# Tuning a nanobody against an ArsR family regulator

The starting design is a nanobody (VHH) directed at an ArsR family transcriptional regulator from the DPANN group.

Target sequence: MKSLFLKKQGTTPRNKVLDFLITYQELDYSLKEIAKLSGAGYSTIKILIKKLVKDRWVAPTRKISKIILYKLNVNNPEVKKFIEFYWEVIENEIQGREKVPVKDDFKSSSMKGLAVSAREV

Starting nanobody: QVQLVESGGGLVQPGGSLRLSCAASGFIHGRYIFNWYRQVPGQGLEWVTSIGNPSRIKYADSVKGRFTVSRDNPKSTVSLQMNSLKPEDTGVYYCMAFSFRDVATEHWGQGTQVTVSS

Modelled complex:
Amino acid sequence: MKSLFLKKQGTTPRNKVLDFLITYQELDYSLKEIAKLSGAGYSTIKILIKKLVKDRWVAPTRKISKIILYKLNVNNPEVKKFIEFYWEVIENEIQGREKVPVKDDFKSSSMKGLAVSAREV
Amino acid sequence: QVQLVESGGGLVQPGGSLRLSCAASGFIHGRYIFNWYRQVPGQGLEWVTSIGNPSRIKYADSVKGRFTVSRDNPKSTVSLQMNSLKPEDTGVYYCMAFSFRDVATEHWGQGTQVTVSS
């Protein structure tokens, strides 16, 4: 699991595709590009993209040779609210990282400098 | 290689201003949220502000209205303008870049000291 959004919300094919499309939303992509860059299987992407197009979450944009390109439909109010939720999930995790090192006092140069300090269990 | 270097700290009187800068070399700026944290003497790290994509900005309540974060992507810098400084703003200020898409990682700078003292 590589993305923070996927870690918090699950690694379903839908979440993988939306995670990719939100973070790279300025371009359009072929099904093969979406499958490769999202990490979801191509046969699953073919089915999922048809559903996302029907629901107006994704739109076909252009055709280059025989290949159709697709883009997140950011004009859909549902998509706008999902993008807001997406970033809130990320930002809440950053703000809630009270697990960064608790310090002690200061020795003025005694920052622990732990890169990823959440230990747990 | 990615690197964060903070600068601009110093000693100021209460009510004064400072502008911190974070040079963020080696970052693909669309893939990171940049953050400022501070280490206050006697306390742990405290989140101060985040600036994310496409420039979503959040502030801790304690600095709202006094601090402004900004980002110059062509110059690969993130800045923190700190106005109306108070003694409780004293601390070491760290820039942190957080990956939200690739491997979840934190990249920290070395910190810059800010001292607000009358």
């Amino acid at each position: 699991m590589k993305s923070l959004f996927l870690k918090k919300q699950g690694t379903t094919p839908r979440n993988k595709v939306l995670d990719f499309l939100i973070t790279y939303q300025e371009l359009d992509y072929s099904l093969k590009e979406i499958a490769k860059l999202s990490g979801a299987g191509y046969s699953t992407i073919k089915i999922l993209i048809k559903k996302l197009v029907k629901d107006r979450w994704v739109a076909p944009t252009r055709k280059i040779s025989k290949i159709i390109l697709y883009k997140l439909n950011v004009n859909n109010p549902e998509v706008k609210k999902f993008i807001e939720f997406y970033w809130e999930v990320i930002e809440n995790e950053i703000q809630g990282r009270e697990k960064v090192p608790v310090k002690d006092d200061f020795k003025s140069s005694s920052m622990k400098g732990l890169a990823v300090s959440a230990r747990e269990v | 290689q990615v690197q964060l270097v903070e600068s601009g700290g110093g000693l100021v009187q209460p009510g004064g201003s400072l502008r911190l800068s974070c040079a963020a070399s080696g970052f693909i700026h669309g893939r990171y949220i940049f953050n400022w944290y501070r280490q206050v003497p006697g306390q742990g790290l405290e989140w101060v502000t985040s600036i994310g994509n496409p420039s979503r900005i959040k502030y801790a309540d304690s600095v709202k209205g006094r601090f402004t974060v900004s980002r110059d992507n062509p110059k690969s810098t993130v800045s923190l303008q700190m106005n109306s400084l108070k003694p409780e703003d004293t601390g070491v200020y760290y820039c942190m870049a957080f990956s939200f898409r690739d491997v979840a990682t934190e990249h920290w700078g070395q910190g810059t000291q800010v001292t607000v003292s009358s």

Numbering runs sequentially along each chain, rather than by an antibody scheme. All structures and outcomes here are computed predictions, untested by experiment.

The nanobody lies along the target helix carrying W87, E88, I90, E91, I94 and Q95. CDR1 packs against this helix, CDR2 pairs with its glutamates, and framework residues Y37 and W47 meet its end. CDR3 spans the helix and the neighbouring target residues L4, D19, T23 and R97. Each mutant is built from the best design so far and compared with it, beginning with this one.

## R101L

The binder's R101, in CDR3, forms a salt bridge with the target's D19 and both hydrogen-bonds to and packs against T23. Is predicted binding weaker or stronger with R101L?

Result: Much weaker. The model cannot place this mutant reliably. Leucine offers neither a charge nor a side-chain hydrogen bond, which probably explains the loss.

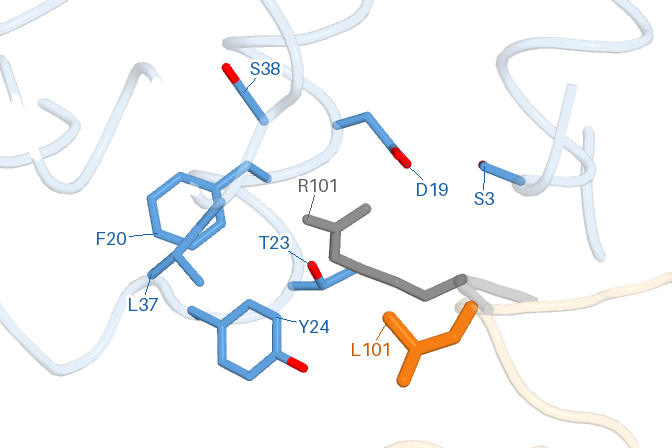
R101L overlaid on the earlier pose near target D19 and T23, with the old side chain gray, the new one orange and target residues blue. Here and below, any dashes link polar atoms that lie close in one sampled model; the description keeps to bonds found in a majority of the models.

## S50K

S50, in CDR2, only grazes the target's I94. Should S50K be classed as affinity-enhancing, affinity-reducing or neutral?

Result: Strongly affinity-reducing in the prediction, with no dependable pose. A long, charged lysine may be hard to accommodate beside hydrophobic I94.

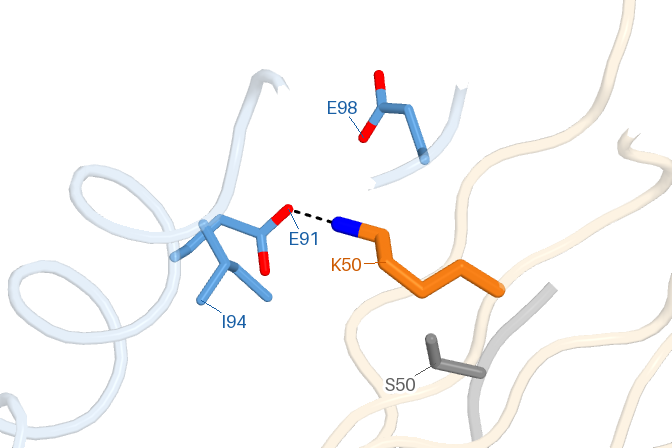
S50K with target E91, I94 and E98.

## F100Y

F100, in CDR3, packs against the target's T23, W87 and I90, while its backbone hydrogen-bonds to that of L4. If we introduce F100Y, does predicted binding go down?

Result: Yes, it drops, and the placement becomes uncertain. Tyrosine adds only a hydroxyl, suggesting little spare room at the ring's tip.

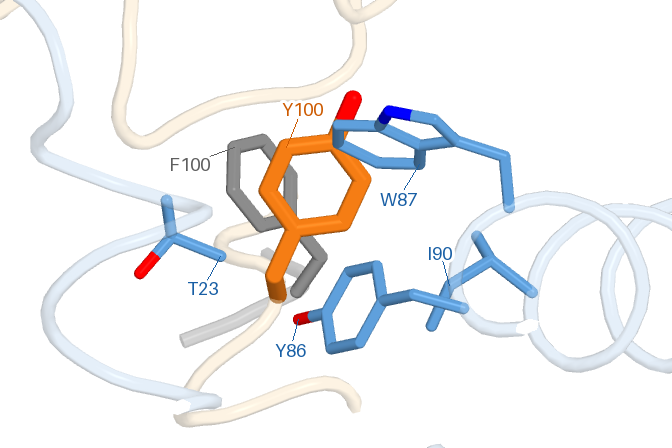
F100Y with target T23, Y86, W87 and I90.

## E106W

The binder's E106, in CDR3, forms a salt bridge with the target's R97. Does E106W lose or gain affinity relative to the best design so far?

Result: It is predicted to lose a great deal. No trustworthy complex emerges. Tryptophan can stack on arginine, but apparently cannot replace the charge pair here.

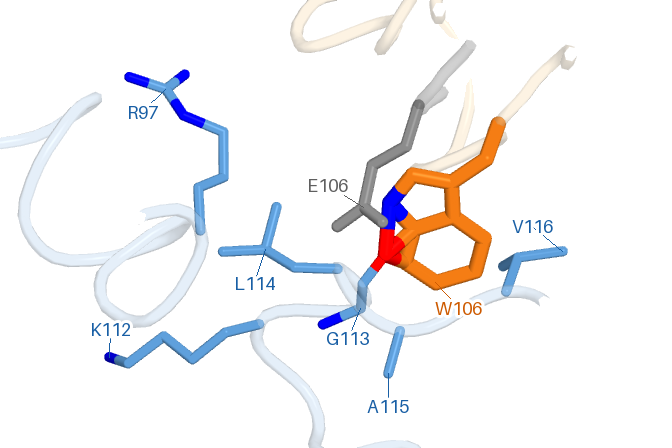
E106W with target R97 and K112 through V116.

## R101I

Is R101I, which replaces the arginine touching the target's D19 and T23, a neutral change for binding?

Result: No, it is predicted to be detrimental, and the pose is unreliable. Like leucine, isoleucine presumably leaves D19 without a partner. The contacts do not explain why it costs less than leucine.

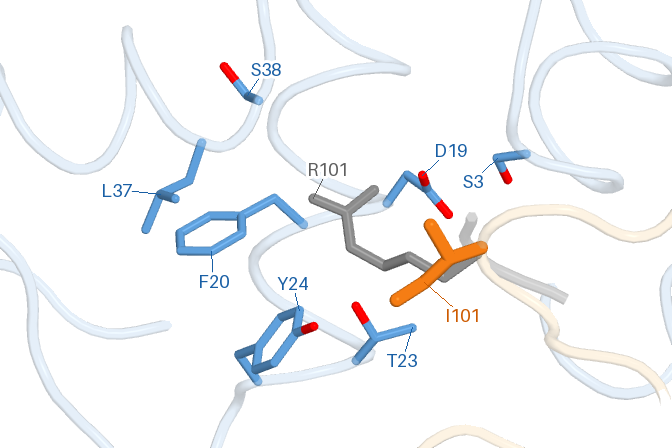
R101I overlaid on the earlier pose near target D19, F20 and T23.

## K58Q

K58, in CDR2, forms salt bridges with the target's E88 and E91 and packs against E91. Does K58Q improve complementarity?

Result: No, predicted binding worsens sharply, leaving no clear binding mode. Glutamine is polar but neutral, and the two glutamates probably need a positive charge.

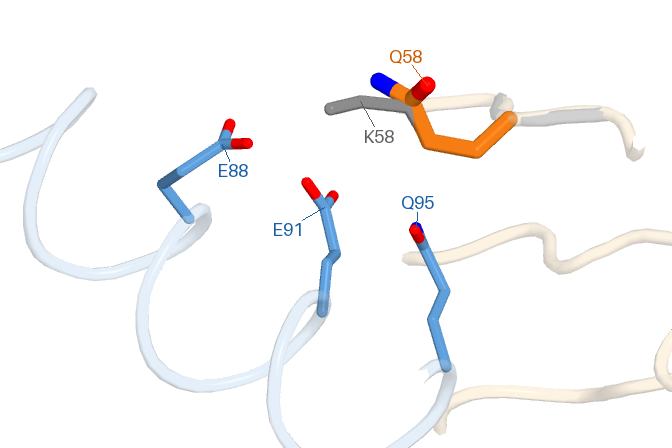
K58Q overlaid on the earlier pose near target E88, E91 and Q95.

## I33V

I33, in CDR1, rests against the target's I90 and I94. Is the binder expected to be weaker or stronger with I33V?

Result: Weaker, and its position is in doubt. Valine is one carbon smaller and may leave a gap in the hydrophobic packing.

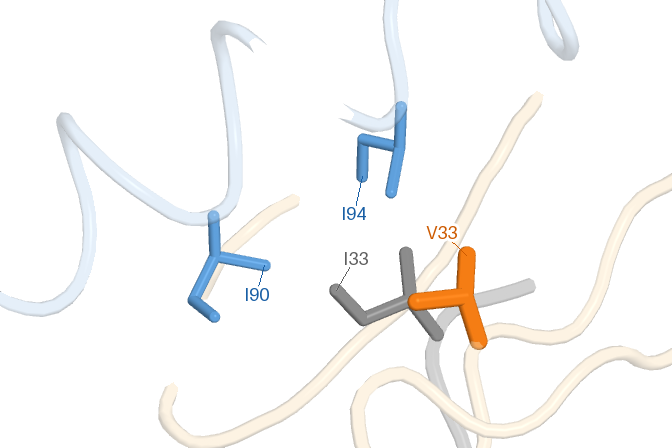
I33V with target I90 and I94.

## E106Y

E106Y puts tyrosine in place of the glutamate paired with the target's R97. Is this mutation affinity-enhancing, affinity-reducing or neutral?

Result: Affinity-reducing by the model's estimate, with no settled pose. The penalty is smaller than for tryptophan, but both rings remove the negative charge, the likely common cause.

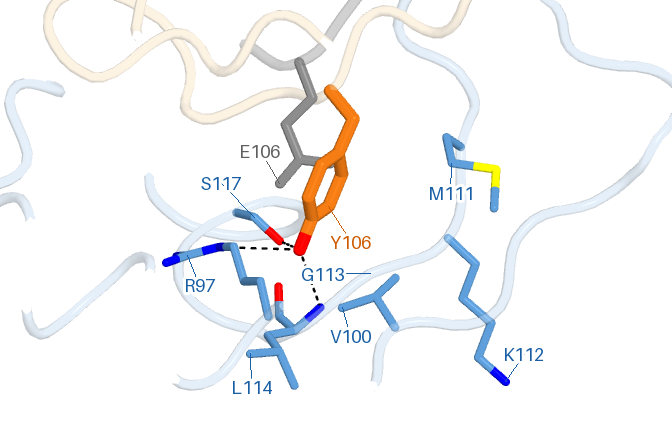
E106Y with target R97, V100 and M111 through L114.

## F100H

F100 sits among the target's T23, W87 and I90, with a backbone bond to L4. Does predicted binding go down with F100H?

Result: No, it goes up, and F100H is carried forward. Histidine keeps the L4 bond and the packing on W87 and I90, adds packing on Y86, and hydrogen-bonds to T23 and Y86. The pose shifts: the binder's R101 gives up its T23 hydrogen bond but packs against D19, and D102 bonds to the target's Y24. A compact polar ring seems to satisfy hydroxyl groups that phenylalanine cannot, without tyrosine's extra length.

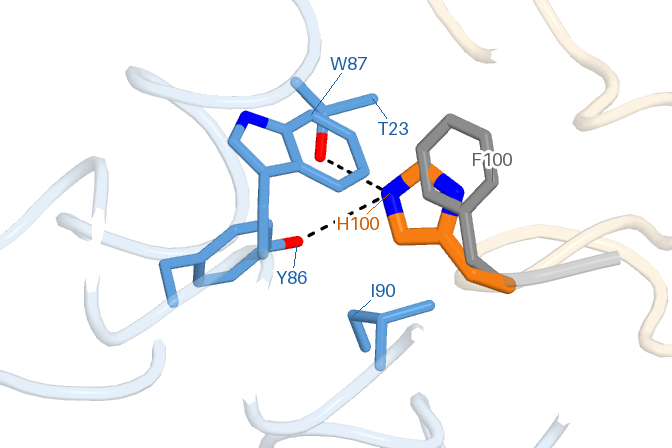
F100H with target T23, Y86, W87 and I90.

## R101Y on the F100H design

R101 now packs against the target's D19, F20 and T23, keeps its D19 salt bridge and hydrogen-bonds to the backbone of L37. Does R101Y lose or gain predicted affinity?

Result: It loses heavily, and the model finds no convincing arrangement. Tyrosine can donate a hydrogen bond, but probably cannot stand in for arginine's charge.

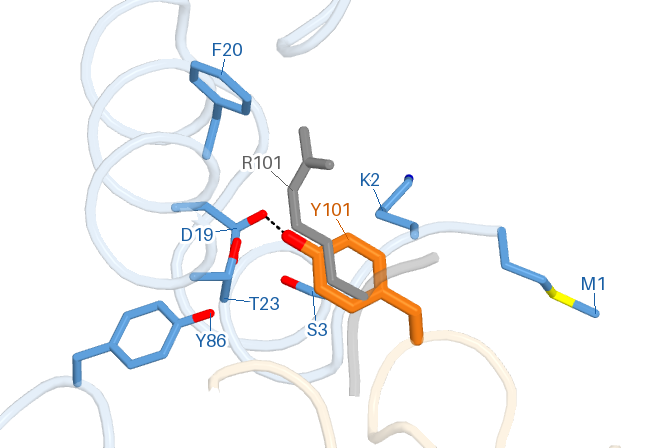
R101Y with target S3, D19, F20 and T23.

## P54F

P54, in CDR2, makes no consistent contact with the target. Is P54F neutral as far as binding goes?

Result: No, it is predicted to be highly beneficial, and it joins F100H in the best design so far. Phenylalanine packs against the target's Q25, E26 and W87. The binder's R31 gains packing on T23 and a salt bridge with E26, although D102 loses its bond to Y24. The ring likely fills unused space between the target's loop and helix.

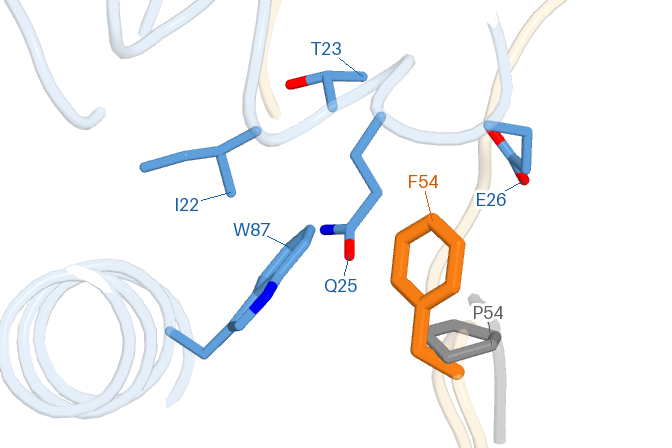
P54F with target Q25, E26 and W87.

## A104P

The backbone of A104, in CDR3, hydrogen-bonds to that of the target's K2. Does A104P improve the fit?

Result: No, predicted binding worsens. Proline makes no lasting contact and the pose shifts. The binder's I33 and N53 gain packing on I90 and W87 respectively, while R31 loses its packing on T23. Proline lacks a backbone NH and restricts the loop, either of which could break the K2 pairing.

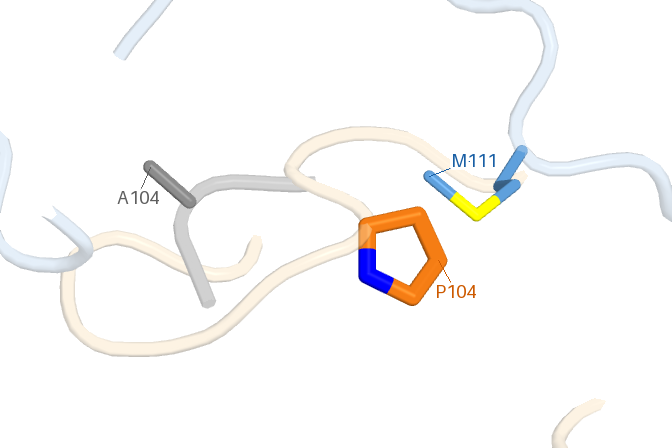
A104P near target M111, with the earlier binder overlaid on the new pose.

## R101Y on the F100H and P54F design

In this background R101 retains its contacts with the target's D19, F20, T23 and L37, and also has a backbone bond to S3. Is predicted binding weaker or stronger with R101Y?

Result: Much weaker. Tyrosine packs against K2 and S3 and hydrogen-bonds to D19. The binder shifts, gaining some packing elsewhere but losing contacts from its R31 to E26, I33 to W87 and Y37 to the I94 backbone. A neutral hydrogen bond to D19 appears to be a poor substitute for the salt bridge.

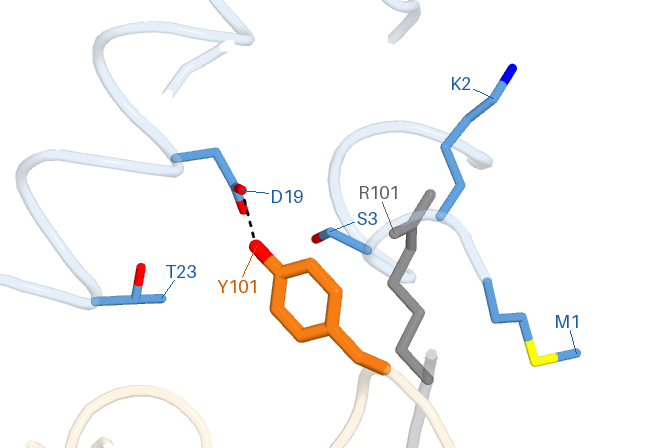
R101Y near target K2, S3, D19 and T23, with the earlier binder overlaid on the new pose.

## F98W

F98, in CDR3, packs against the target's L4, I90 and I94. Does F98W count as affinity-enhancing, affinity-reducing or neutral?

Result: Strongly affinity-reducing, as modelled. Tryptophan touches L4 and I94 but not I90. The pose shifts, and despite new packing elsewhere, the binder's I33 loses W87 and its Y37 loses I94 and R97. The larger ring probably pushes its neighbours out of register.

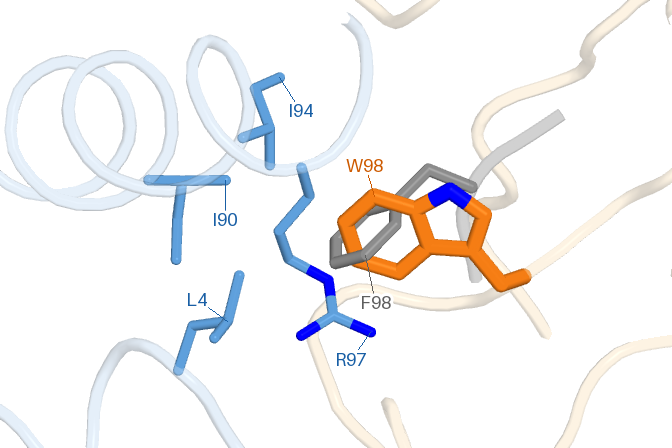
F98W with target L4, I90, I94 and R97.

## H100Y

H100 hydrogen-bonds to the target's T23, Y86 and L4 backbone, and packs against Y86, W87 and I90. If we introduce H100Y, is binding expected to go down?

Result: Yes, steeply, and no credible pose remains. Tyrosine now trails both phenylalanine and histidine, consistent with a site too short for it.

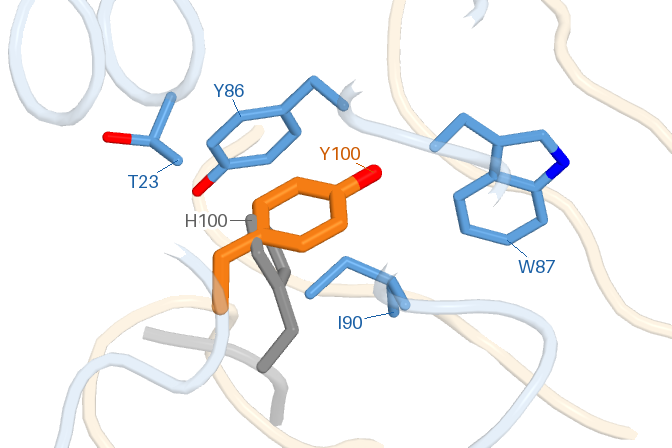
H100Y with target T23, Y86, W87 and I90.

## E106G

E106G removes the binder side chain that pairs with the target's R97. Does this mutant lose or gain predicted affinity?

Result: It loses substantially, and its docking is uncertain. Glycine may loosen the loop, but since large and small replacements all fare worse, the missing charge is the simplest explanation.

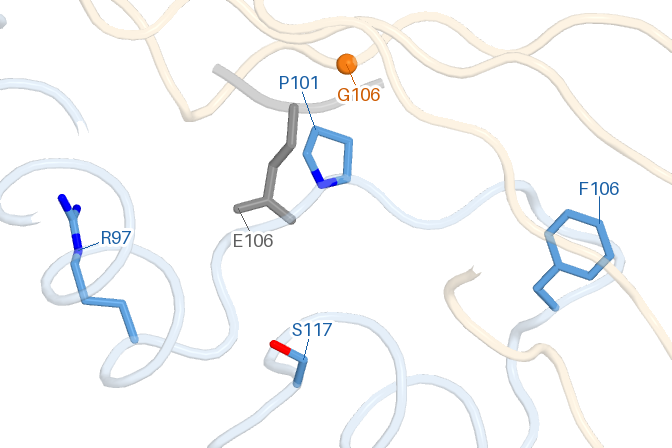
E106G with target R97, P101, F106 and S117.

## R56K

R56, in CDR2, packs against the target's W87 and forms a salt bridge with E91. Is R56K a neutral change?

Result: No, it is predicted to be very detrimental. Lysine only packs against E91. In the shifted pose the binder's V103 gains contacts with K2 and L4, but its I33 loses W87 and its Y37 loses I94 and R97. Charge alone seems insufficient; arginine's longer reach and flat end may let it engage both partners.

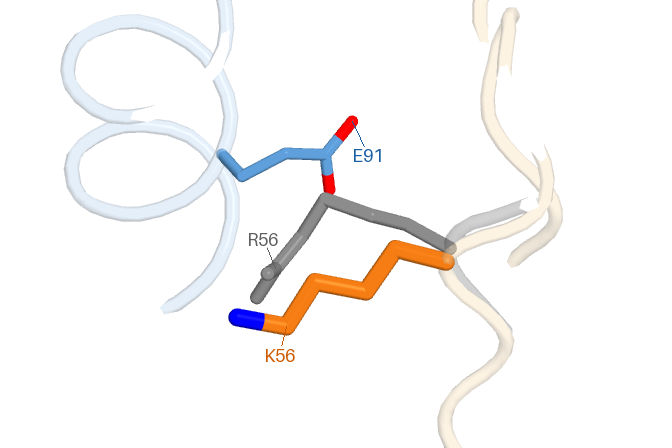
R56K near target E91, with the earlier binder overlaid on the new pose.

## I33L

I33 packs against the target's W87 and I94 in the best design so far. Does I33L improve complementarity?

Result: No, computed binding worsens greatly. Leucine touches E91 and I94 instead, and the pose shifts. The binder's R31 loses its E26 salt bridge, and Y37 loses I94 and R97. Taken with valine, this suggests that both size and branching matter.

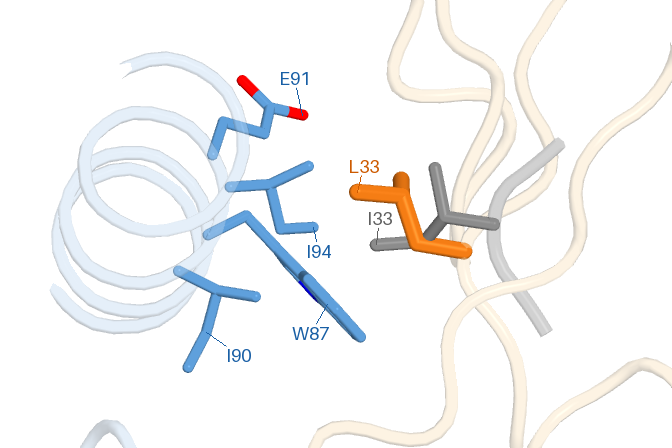
I33L with target W87, I90, E91 and I94.

## F54L

F54 lies against the target's Q25, E26 and W87. Is predicted binding weaker or stronger with F54L?

Result: Much weaker. Leucine merely brushes W87. The binder's D102 regains its bond to Y24, but R31 loses its T23 packing and E26 salt bridge, reversing the changes seen with P54F. Filling this space probably takes a broad ring.

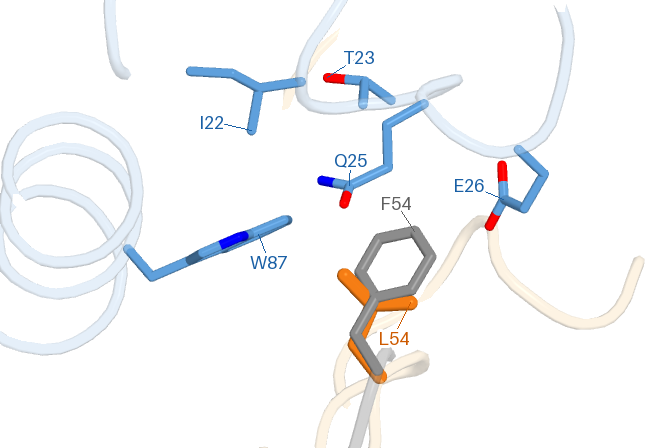
F54L with target Q25, E26 and W87.

## The final design

The best design overall carries F100H and P54F. It is predicted to bind far better than the start, with a confidently modelled interface.

Final nanobody: QVQLVESGGGLVQPGGSLRLSCAASGFIHGRYIFNWYRQVPGQGLEWVTSIGNFSRIKYADSVKGRFTVSRDNPKSTVSLQMNSLKPEDTGVYYCMAFSHRDVATEHWGQGTQVTVSS

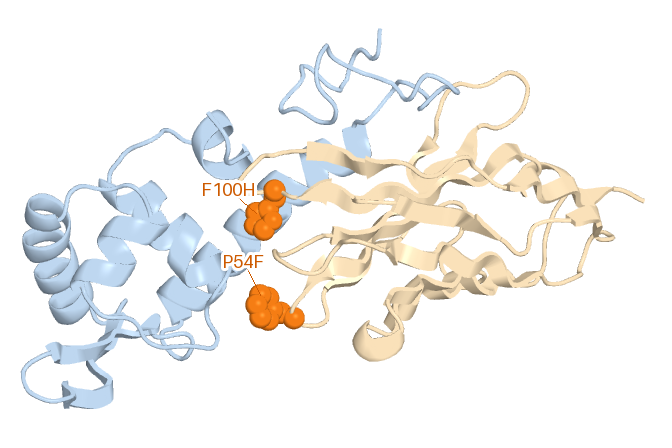
The final complex, with the target pale blue, the binder pale orange and the side chains that differ from the start as orange spheres.

## What this target wants

The predictions favor a closely fitted hydrophobic core on the target's W87, I90 and I94, supplied by isoleucine at binder position 33 and phenylalanine at 98. Beside it, they favor histidine at 100, hydrogen-bonding to the target's T23 and Y86, and phenylalanine at 54, covering Q25, E26 and W87.

Around this core they favor matched charges: binder R101 to target D19, R56 to E91, K58 to E88 and E91, and E106 to R97. Binder R31 pairing with E26 and Y37 bonding to the I94 backbone also feature in the best pose, though neither is mutated directly.

The predictions argue against neutralizing positions 58, 101 or 106, enlarging the rings at 98 or 100, or placing lysine at 50 or proline at 104. Even conservative swaps such as I33V, I33L and R56K are disfavored, so a side chain's shape appears to matter as much as its chemical class.